# Editing a minibinder against a Nitrosopumilus output domain-containing protein

The target was a Nitrosopumilus output domain-containing protein, or possibly one domain of it.

Target sequence: MTCLIERSMNEARKALVVLAIEKTLLEVGKATYDEVLGKLYEDYGCYLADCYEKPEYLAHVLEELYGPNHVIIIESIKKYLAETGAQEDISQFIIKISE

Starting binder: NRLIRELREKLKEFKKLEKEVAGSKNKKALREAITIRKVVEKEFKKVLTKGYPEDVADIKLRTLIKIMDALNEHLKGLKIEHKIEKAEEKAKNN

Here is the predicted structure of the unmutated complex.
């Protein structure tokens, strides 16, 4: 029971992080969203949901595609998540994507 | 729009489940679920009002539905936990 409850909440946290990433990339543009998804698959064989557990994959892809300007995208994702009030519940994602 | 109708139904389901678990001792888990549901409602309102292109709106709605699916499964788990808490309290008092 506790394992099932934690698993379901972890799935909700993962989906919230995906929402934050998608929102930020789509604000830059649909082409940006498509490029990032494509590069994640090309480099790591993964999807946005996998970036919840492996935020460094997203950071590496963004840096490779956009150079130093990738920091702007990362900070926007973090700002959105802080505004949701869920930042403490996903603190490991926030810490890792900042590295 | 079928995704809009689906998301509305999942938000209605959450509201029903929330009433059923209002007395849960697991207040942190309930608070966290409510916090995330509020995010979904805010983003849903934006989808309804901002005139996003169809493909962009579709991406957003599908993710919001996934969040609500996970939240509703979470509250169903809290509901079971809450029923067990009540049963244990009755056994202890008898």
């Amino acid at each position: 029971m506790t394992c099932l409850i934690e698993r379901s909440m972890n799935e909700a946290r993962k989906a919230l992080v995906v929402l934050a990433i998608e929102k930020t990339l789509l604000e830059v543009g649909k082409a940006t969203y498509d490029e990032v998804l494509g590069k994640l698959y090309e480099d790591y064989g993964c999807y946005l949901a996998d970036c919840y557990e492996k935020p460094e994959y997203l950071a590496h892809v963004l840096e490779e595609l956009y150079g130093p300007n990738h920091v702007i995208i990362i900070e926007s994702i973090k700002k959105y998540l802080a505004e949701t009030g869920a930042q403490e519940d996903i603190s490991q994602f926030i810490i890792k994507i900042s590295e | 729009n079928r995704l809009i109708r689906e998301l509305r139904e999942k938000l209605k389901e959450f509201k029903k489940l929330e009433k059923e678990v209002a007395g849960s001792k697991n207040k942190k888990a309930l608070r966290e679920a409510i916090t995330i549901r509020k995010v979904v409602e805010k983003e849903f309102k934006k989808v309804l009002t901002k005139g996003y292109p169809e493909d962009v709106a579709d991406i957003k709605l599908r993710t919001l539905i996934k969040i609500m699916d996970a939240l509703n499964e979470h509250l169903k788990g809290l509901k079971i936990e809450h029923k067990i808490e009540k049963a244990e309290e009755k056994a202890k008092n008898n």

Every structure and binding effect described here was predicted by computation, not measured.

## D55E and E73W

The first variant made the edits D55E and E73W in the binder's third helix, and the predicted effect was strongly negative. D55 had formed a salt bridge with the target's K30; the longer glutamate kept it and also lay against that lysine. Position 73 only grazed target S8, before and after. These contacts did not explain the loss, and the starting binder remained the working design.

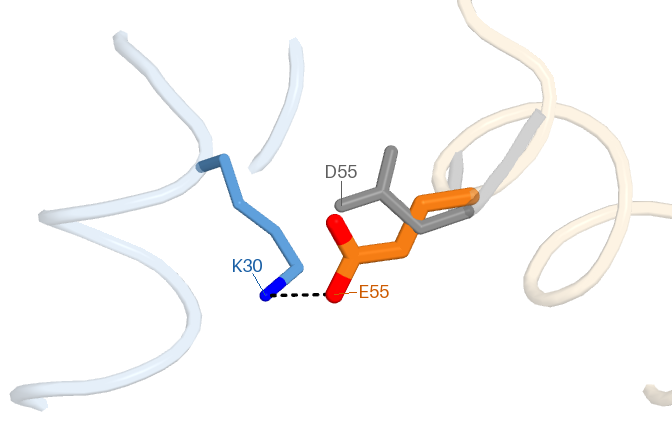
D55E beside target K30, with the old side chain in gray, the new one in orange and the target in blue. Throughout, dashed lines are the polar contacts of just the one model drawn; only those that persist from model to model count as bonds in the text.

## L64H and E81A

With L64H and E81A, also in the third helix, predicted binding was reduced. L64 had rested on the target's L19, which the more polar histidine hardly reached. E81 had covered target M1 and I5, while alanine reached only M1. Each edit thinned the packing on a hydrophobic surface, so either could have been responsible.

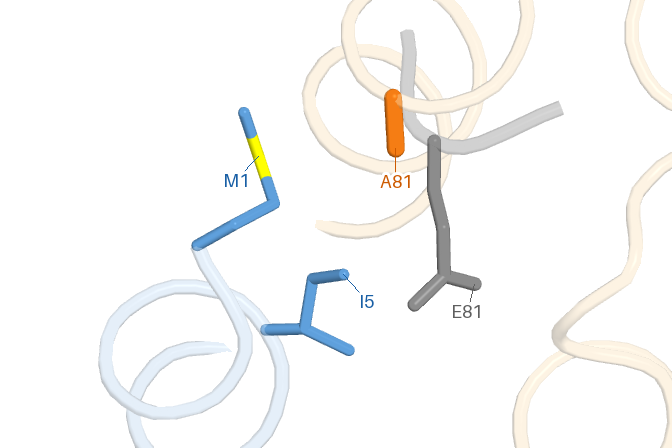
E81A with target residues M1 and I5.

## E32Y and D55R

Next came E32Y in the second helix and D55R in the third, and this variant ranked far worse. Tyrosine lay against the target's M9, R13, A86 and D89 but gave up the salt bridge to R13. Arginine, sharing the charge of target K30, found no lasting partner. Binder L71 and H74 also lost hold of target A12 and I5, respectively. The broken charge pairs were a plausible cause.

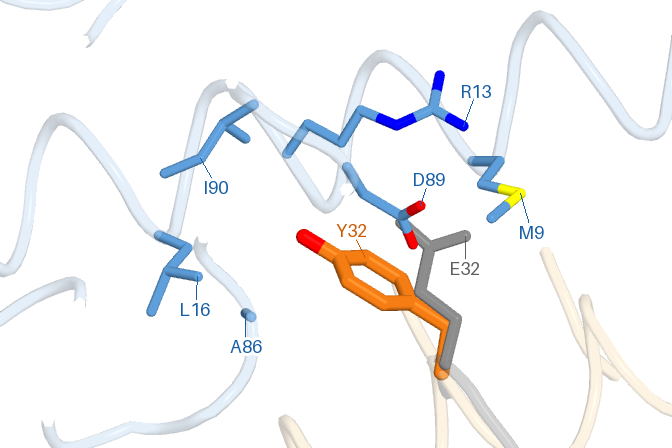
E32Y among target residues M9, R13, A86 and D89.

## R31E and I67A

The pair R31E and I67A was predicted to be roughly harmless. Position 31, in the second helix, had no persistent target contact with either charge. In the third helix, I67 had sat on the target's A15 and L19, whereas alanine just brushed A15. Other contacts shifted, perhaps in compensation: binder V39 gained target Y80, for example, while binder L71 lost target A12. With no clear gain, neither edit was kept.

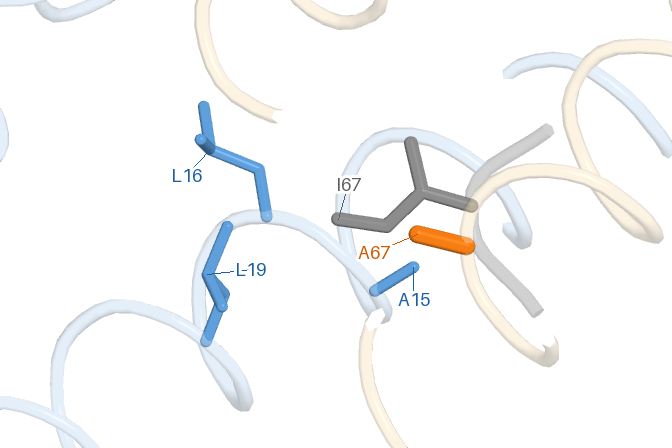
I67A facing target A15, L16 and L19.

## A29P and T63E

Combining A29P with T63E had a negative predicted effect. In the third helix, T63 had touched the target's L19 and hydrogen-bonded to its E22. Glutamate extended to target V18 but placed a negative charge beside E22, and binder K60 lost contact with target L26. Position 29 still only skimmed target M9. Charge repulsion may have hurt, as may a proline in the second helix.

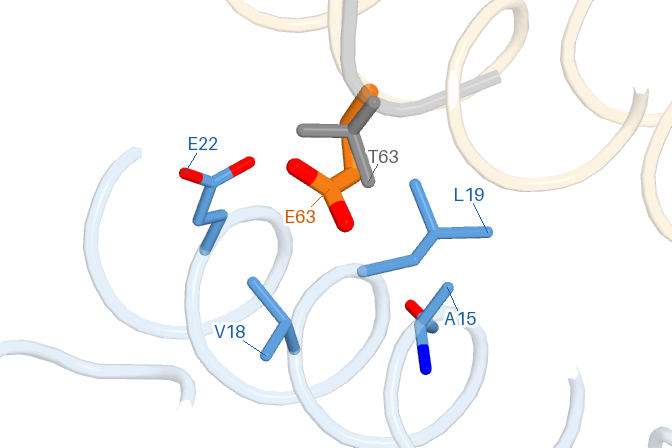
T63E near target A15, V18, L19 and E22.

## I59F and L71I

A variant carrying I59F and L71I, both in the third helix, ranked far worse. I59 had nestled among the target's L26, K30 and Y33, and L71 had met its A12. The edited binder could not be placed reliably, leaving no new contacts to read. A rigid ring at 59 or branching near the backbone at 71 might have spoiled the fit.

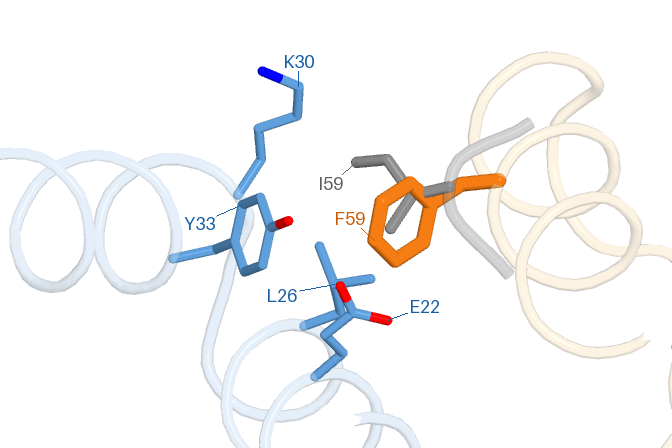
I59F with target E22, L26, K30 and Y33.

## T35V and L71V

The edits T35V and L71V were predicted to be harmful. In the second helix, T35 had grazed the target's T84 and G85, and valine grazed only T84. At 71, the shorter valine kept just a faint touch on target A12. A small alanine leaves its partner more distance to cover, so leucine's reach may have mattered.

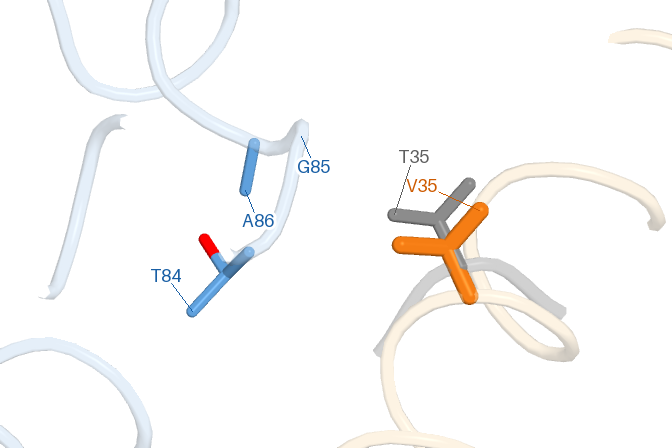
T35V alongside target T84, G85 and A86.

## V39Y and I67F

After V39Y and I67F, predicted binding was greatly reduced. V39, in the second helix, had contacted the target's L16 and T84, while I67 had covered its A15 and L19. No trustworthy arrangement of the complex emerged for the variant. Aromatic rings may have been too bulky for this closely packed stretch, though neither was tested alone.

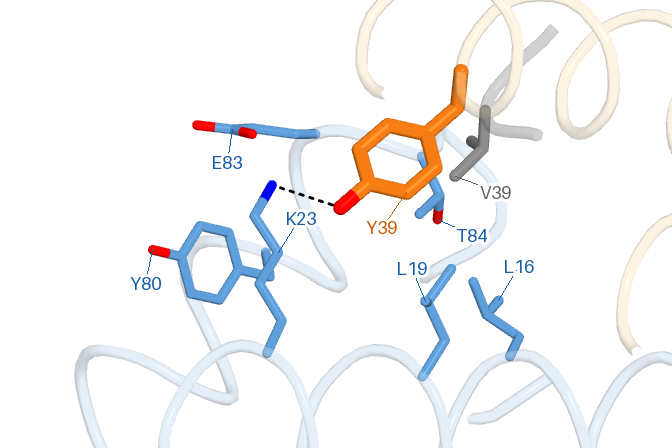
V39Y amid target residues including L16, Y80 and T84.

## K28N and T63N

For K28N with T63N, the predicted effect was strongly negative. Position 28, in the second helix, had no stable target contact in either form. Asparagine at 63 stayed against the target's L19 and E22 without threonine's hydrogen bond, while binder R31 gained a salt bridge to target D89. Asparagine is short, polar and a poor helix former, which may have counted against it at either site.

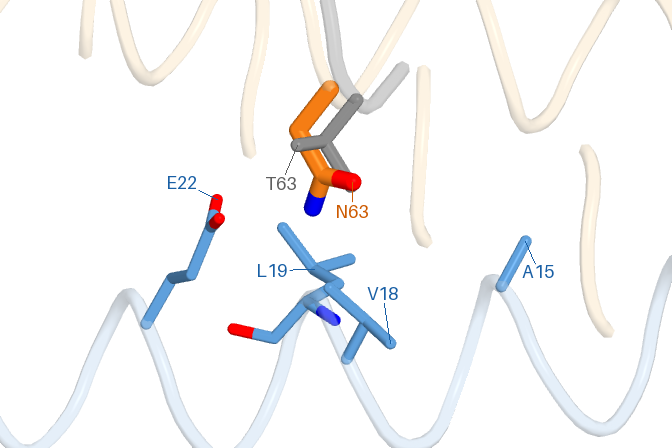
T63N opposite target A15, V18, L19 and E22.

## E43P and L71K

Together, E43P and L71K were predicted to be very harmful. E43, in the second helix, had leaned on the target's Y80 and hydrogen-bonded to it, and L71 had offered a nonpolar surface to target A12. The variant's position on the target was uncertain. Chemistry suggested that proline could have distorted the helix, and that lysine could have brought an unpaired charge into the interface.

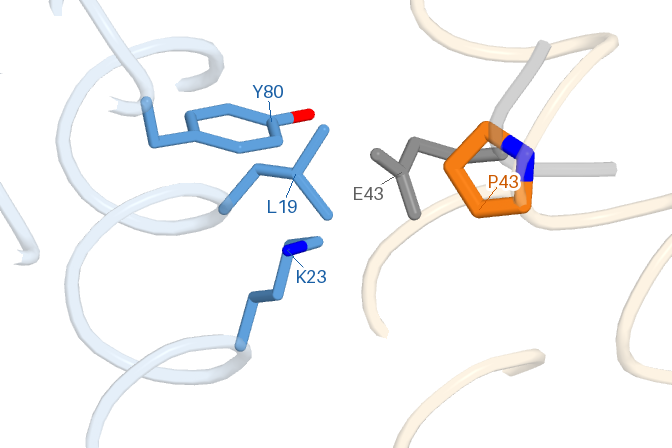
E43P with target L19, K23 and Y80.

## I59Y and L78E

The variant with I59Y and L78E, both in the third helix, ranked far worse. Tyrosine met the same target residues as isoleucine, namely L26, K30 and Y33, although binder K60 slipped off L26. Glutamate at 78 pressed on target I5, which leucine had only brushed. The contacts explained little, but crowding at 59 or a charge against hydrophobic I5 were possible costs.

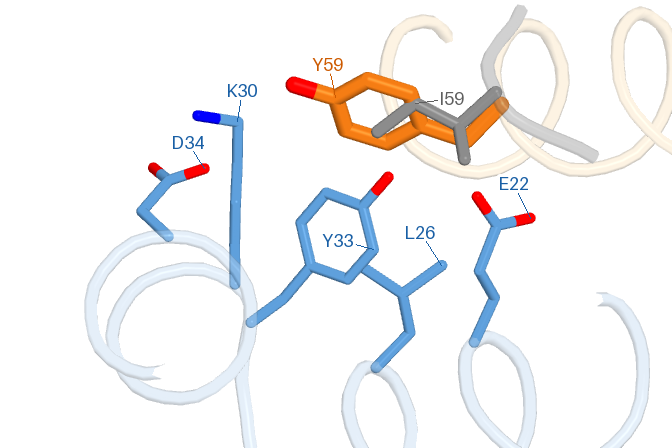
I59Y surrounded by target E22, L26, K30, Y33 and D34.

## E32I and E81Y

With E32I and E81Y in place, predicted binding was reduced. Isoleucine at 32 kept the contacts with the target's M9 and D89 and removed a negative charge near D89, but it could not pair with target R13. Tyrosine at 81 covered target M1 and I5, as glutamate had. The missing salt bridge was the more visible suspect, as it had also vanished with E32Y.

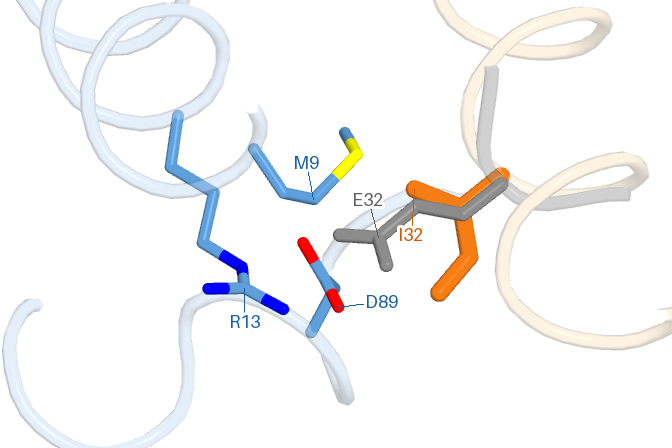
E32I next to target M9, R13 and D89.

## D55H and I67V

The combination of D55H and I67V ranked worse. Histidine touched the target's K30 without forming a salt bridge, and valine held target A15 but lost L19. Binder V56 and I80 also came away from target L26 and M1, respectively. Since an even smaller residue at 67 had been tolerated alongside R31E, the lost charge at 55 seemed the likelier cause.

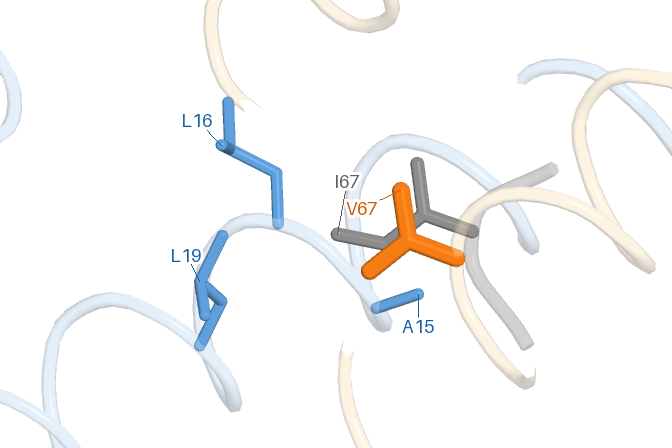
I67V across from target A15, L16 and L19.

## E32Q and E43L

Editing the second helix with E32Q and E43L had a strongly negative predicted effect. The original glutamates had supplied the salt bridge to the target's R13 and the hydrogen bond to its Y80. Glutamine lacks the charge for the former, and leucine's side chain cannot make the latter. That explanation remained an inference, because the variant had no dependable placement on the target.

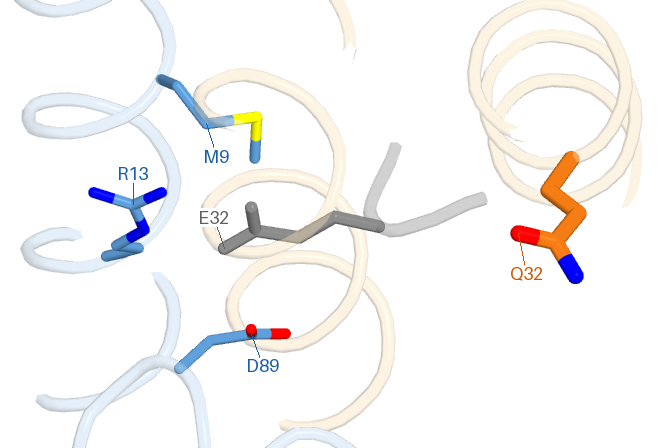
E32Q, overlaid on the working design's pose, with target M9, R13 and D89.

## V56E and G77D

The third-helix edits V56E and G77D were predicted to be helpful. Glutamate at 56 preserved valine's contact with the target's L26. G77 had scarcely touched target I5, whereas aspartate made a hydrogen bond to target S8, and binder I67 additionally reached target L16. A carboxylate suits a serine hydroxyl, and replacing glycine may also have steadied the helix, though neither edit was isolated. Both entered the working design.

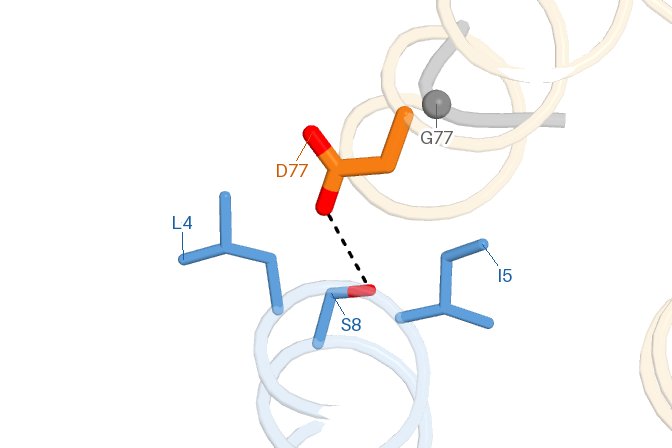
G77D near target L4, I5 and S8.

## A33K and E43Y

On this new background, A33K and E43Y in the second helix greatly reduced predicted binding. A33 had lightly touched the target's M9, and E43 had lain against its K23 and Y80, hydrogen-bonding to the latter. The modelled complex was too uncertain to show new contacts. Both side chains grew, so crowding was possible, as was the loss of a useful polar contact at 43.

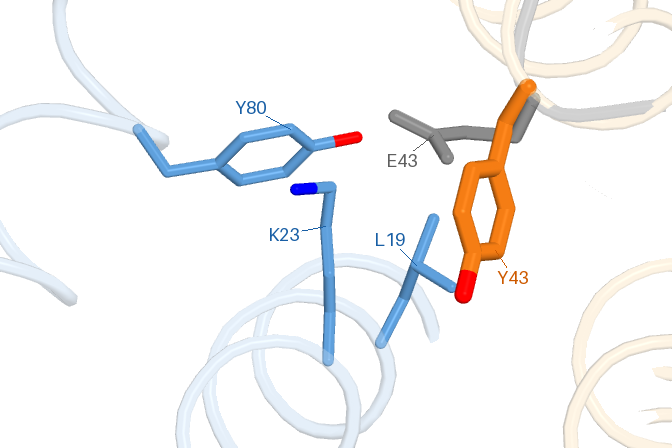
E43Y, overlaid on the working design's pose, with target L19, K23 and Y80.

## N26Y and I80G

With N26Y and I80G, predicted binding was essentially unchanged. In a binder loop, tyrosine at 26 settled onto the target's I5, which asparagine had only skimmed. In the third helix, glycine at 80 gave up the contact with target M1, and binder I36 also lost target M9. The changes may have cancelled, or each may have mattered little. The working design stayed as it was.

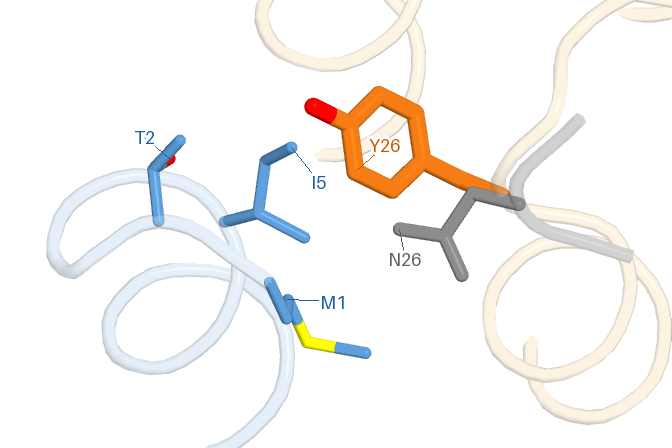
N26Y beside target M1, T2 and I5.

## T63Q and H74T

The edits T63Q and H74T, both in the third helix, improved predicted binding. Glutamine traded the hydrogen bond with the target's E22 for one to the backbone of its A15, and lay across target V18 and L19. Threonine at 74 gave up histidine's packing but kept a hydrogen bond to target S8, while the backbone bond moved from target I5 to M9. Binder I36 lost its contact with M9.

Glutamine perhaps offered glutamate's reach without the repulsion, and the bond to E22 was evidently dispensable here. The credit could not be divided, and both edits joined the working design.

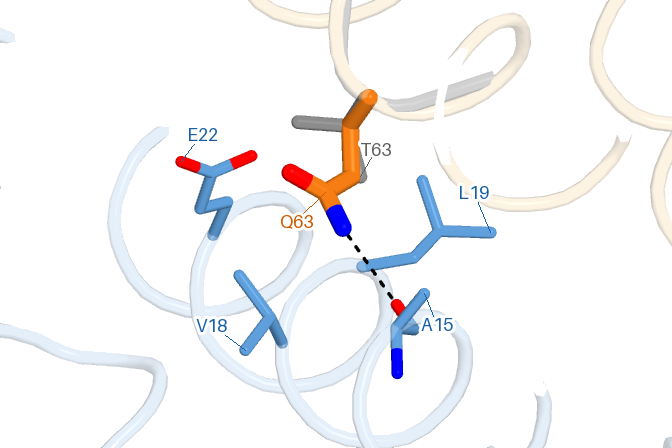
T63Q with target A15, V18, L19 and E22.

## I59V and D77G

A variant with I59V and the reversion D77G ranked far worse. Valine kept the target's L26 and Y33 and picked up E22, but no longer reached K30. Glycine at 77 lost the hydrogen bond to target S8 and the firm contact with I5, and binder E81 left target M1. This fitted a useful role for D77, though the shorter residue at 59 could also have contributed.

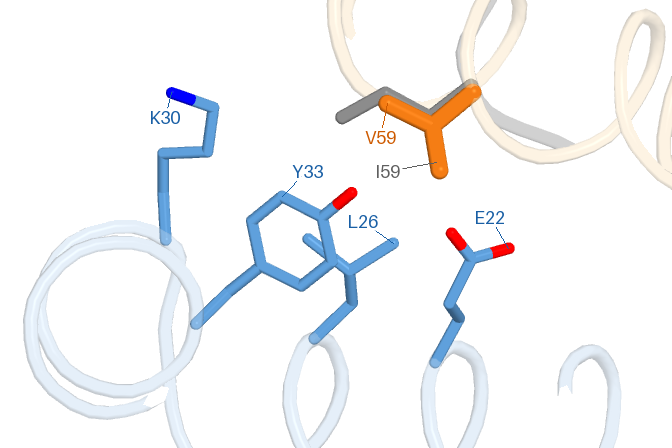
I59V among target E22, L26, K30 and Y33.

## The design with V56E, T63Q, H74T and G77D

The best design overall carried V56E, T63Q, H74T and G77D, all in the third helix. It ranked far better than the starting binder, and its interface was predicted with confidence.

Final binder: NRLIRELREKLKEFKKLEKEVAGSKNKKALREAITIRKVVEKEFKKVLTKGYPEDEADIKLRQLIKIMDALNETLKDLKIEHKIEKAEEKAKNN

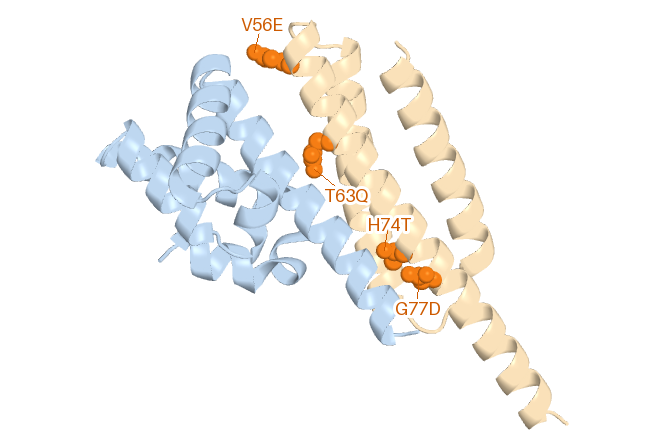
The final complex, with the target in pale blue, the binder in pale orange and the side chains that differ from the start as orange spheres.

## What the predictions favored

Because edits came in pairs, the preference at any one position remained an inference. The predictions favored an aliphatic core of moderate size: binder I36 and V39 on target L16, I59 among target L26, K30 and Y33, L64 and I67 on target L19, and L71 on target A12. Positions 67 and 80 each tolerated a much smaller residue in one pairing.

Around that core, they favored acidic side chains with specific partners: binder E32 with target R13, D55 with target K30, E43 with target Y80, and D77 with target S8. Neutral hydrogen-bonding residues suited 63 and 74, with glutamine reaching the target's A15 backbone and threonine engaging its S8 and the backbone of M9.

The predictions disfavored variants that removed those acids, put aromatic rings at 39, 59 or 67, replaced L71, placed glutamate or asparagine at 63, or introduced proline into the second helix. Touching more of the target was not enough; the favored design combined closely fitted nonpolar side chains with well-matched charges and hydrogen bonds.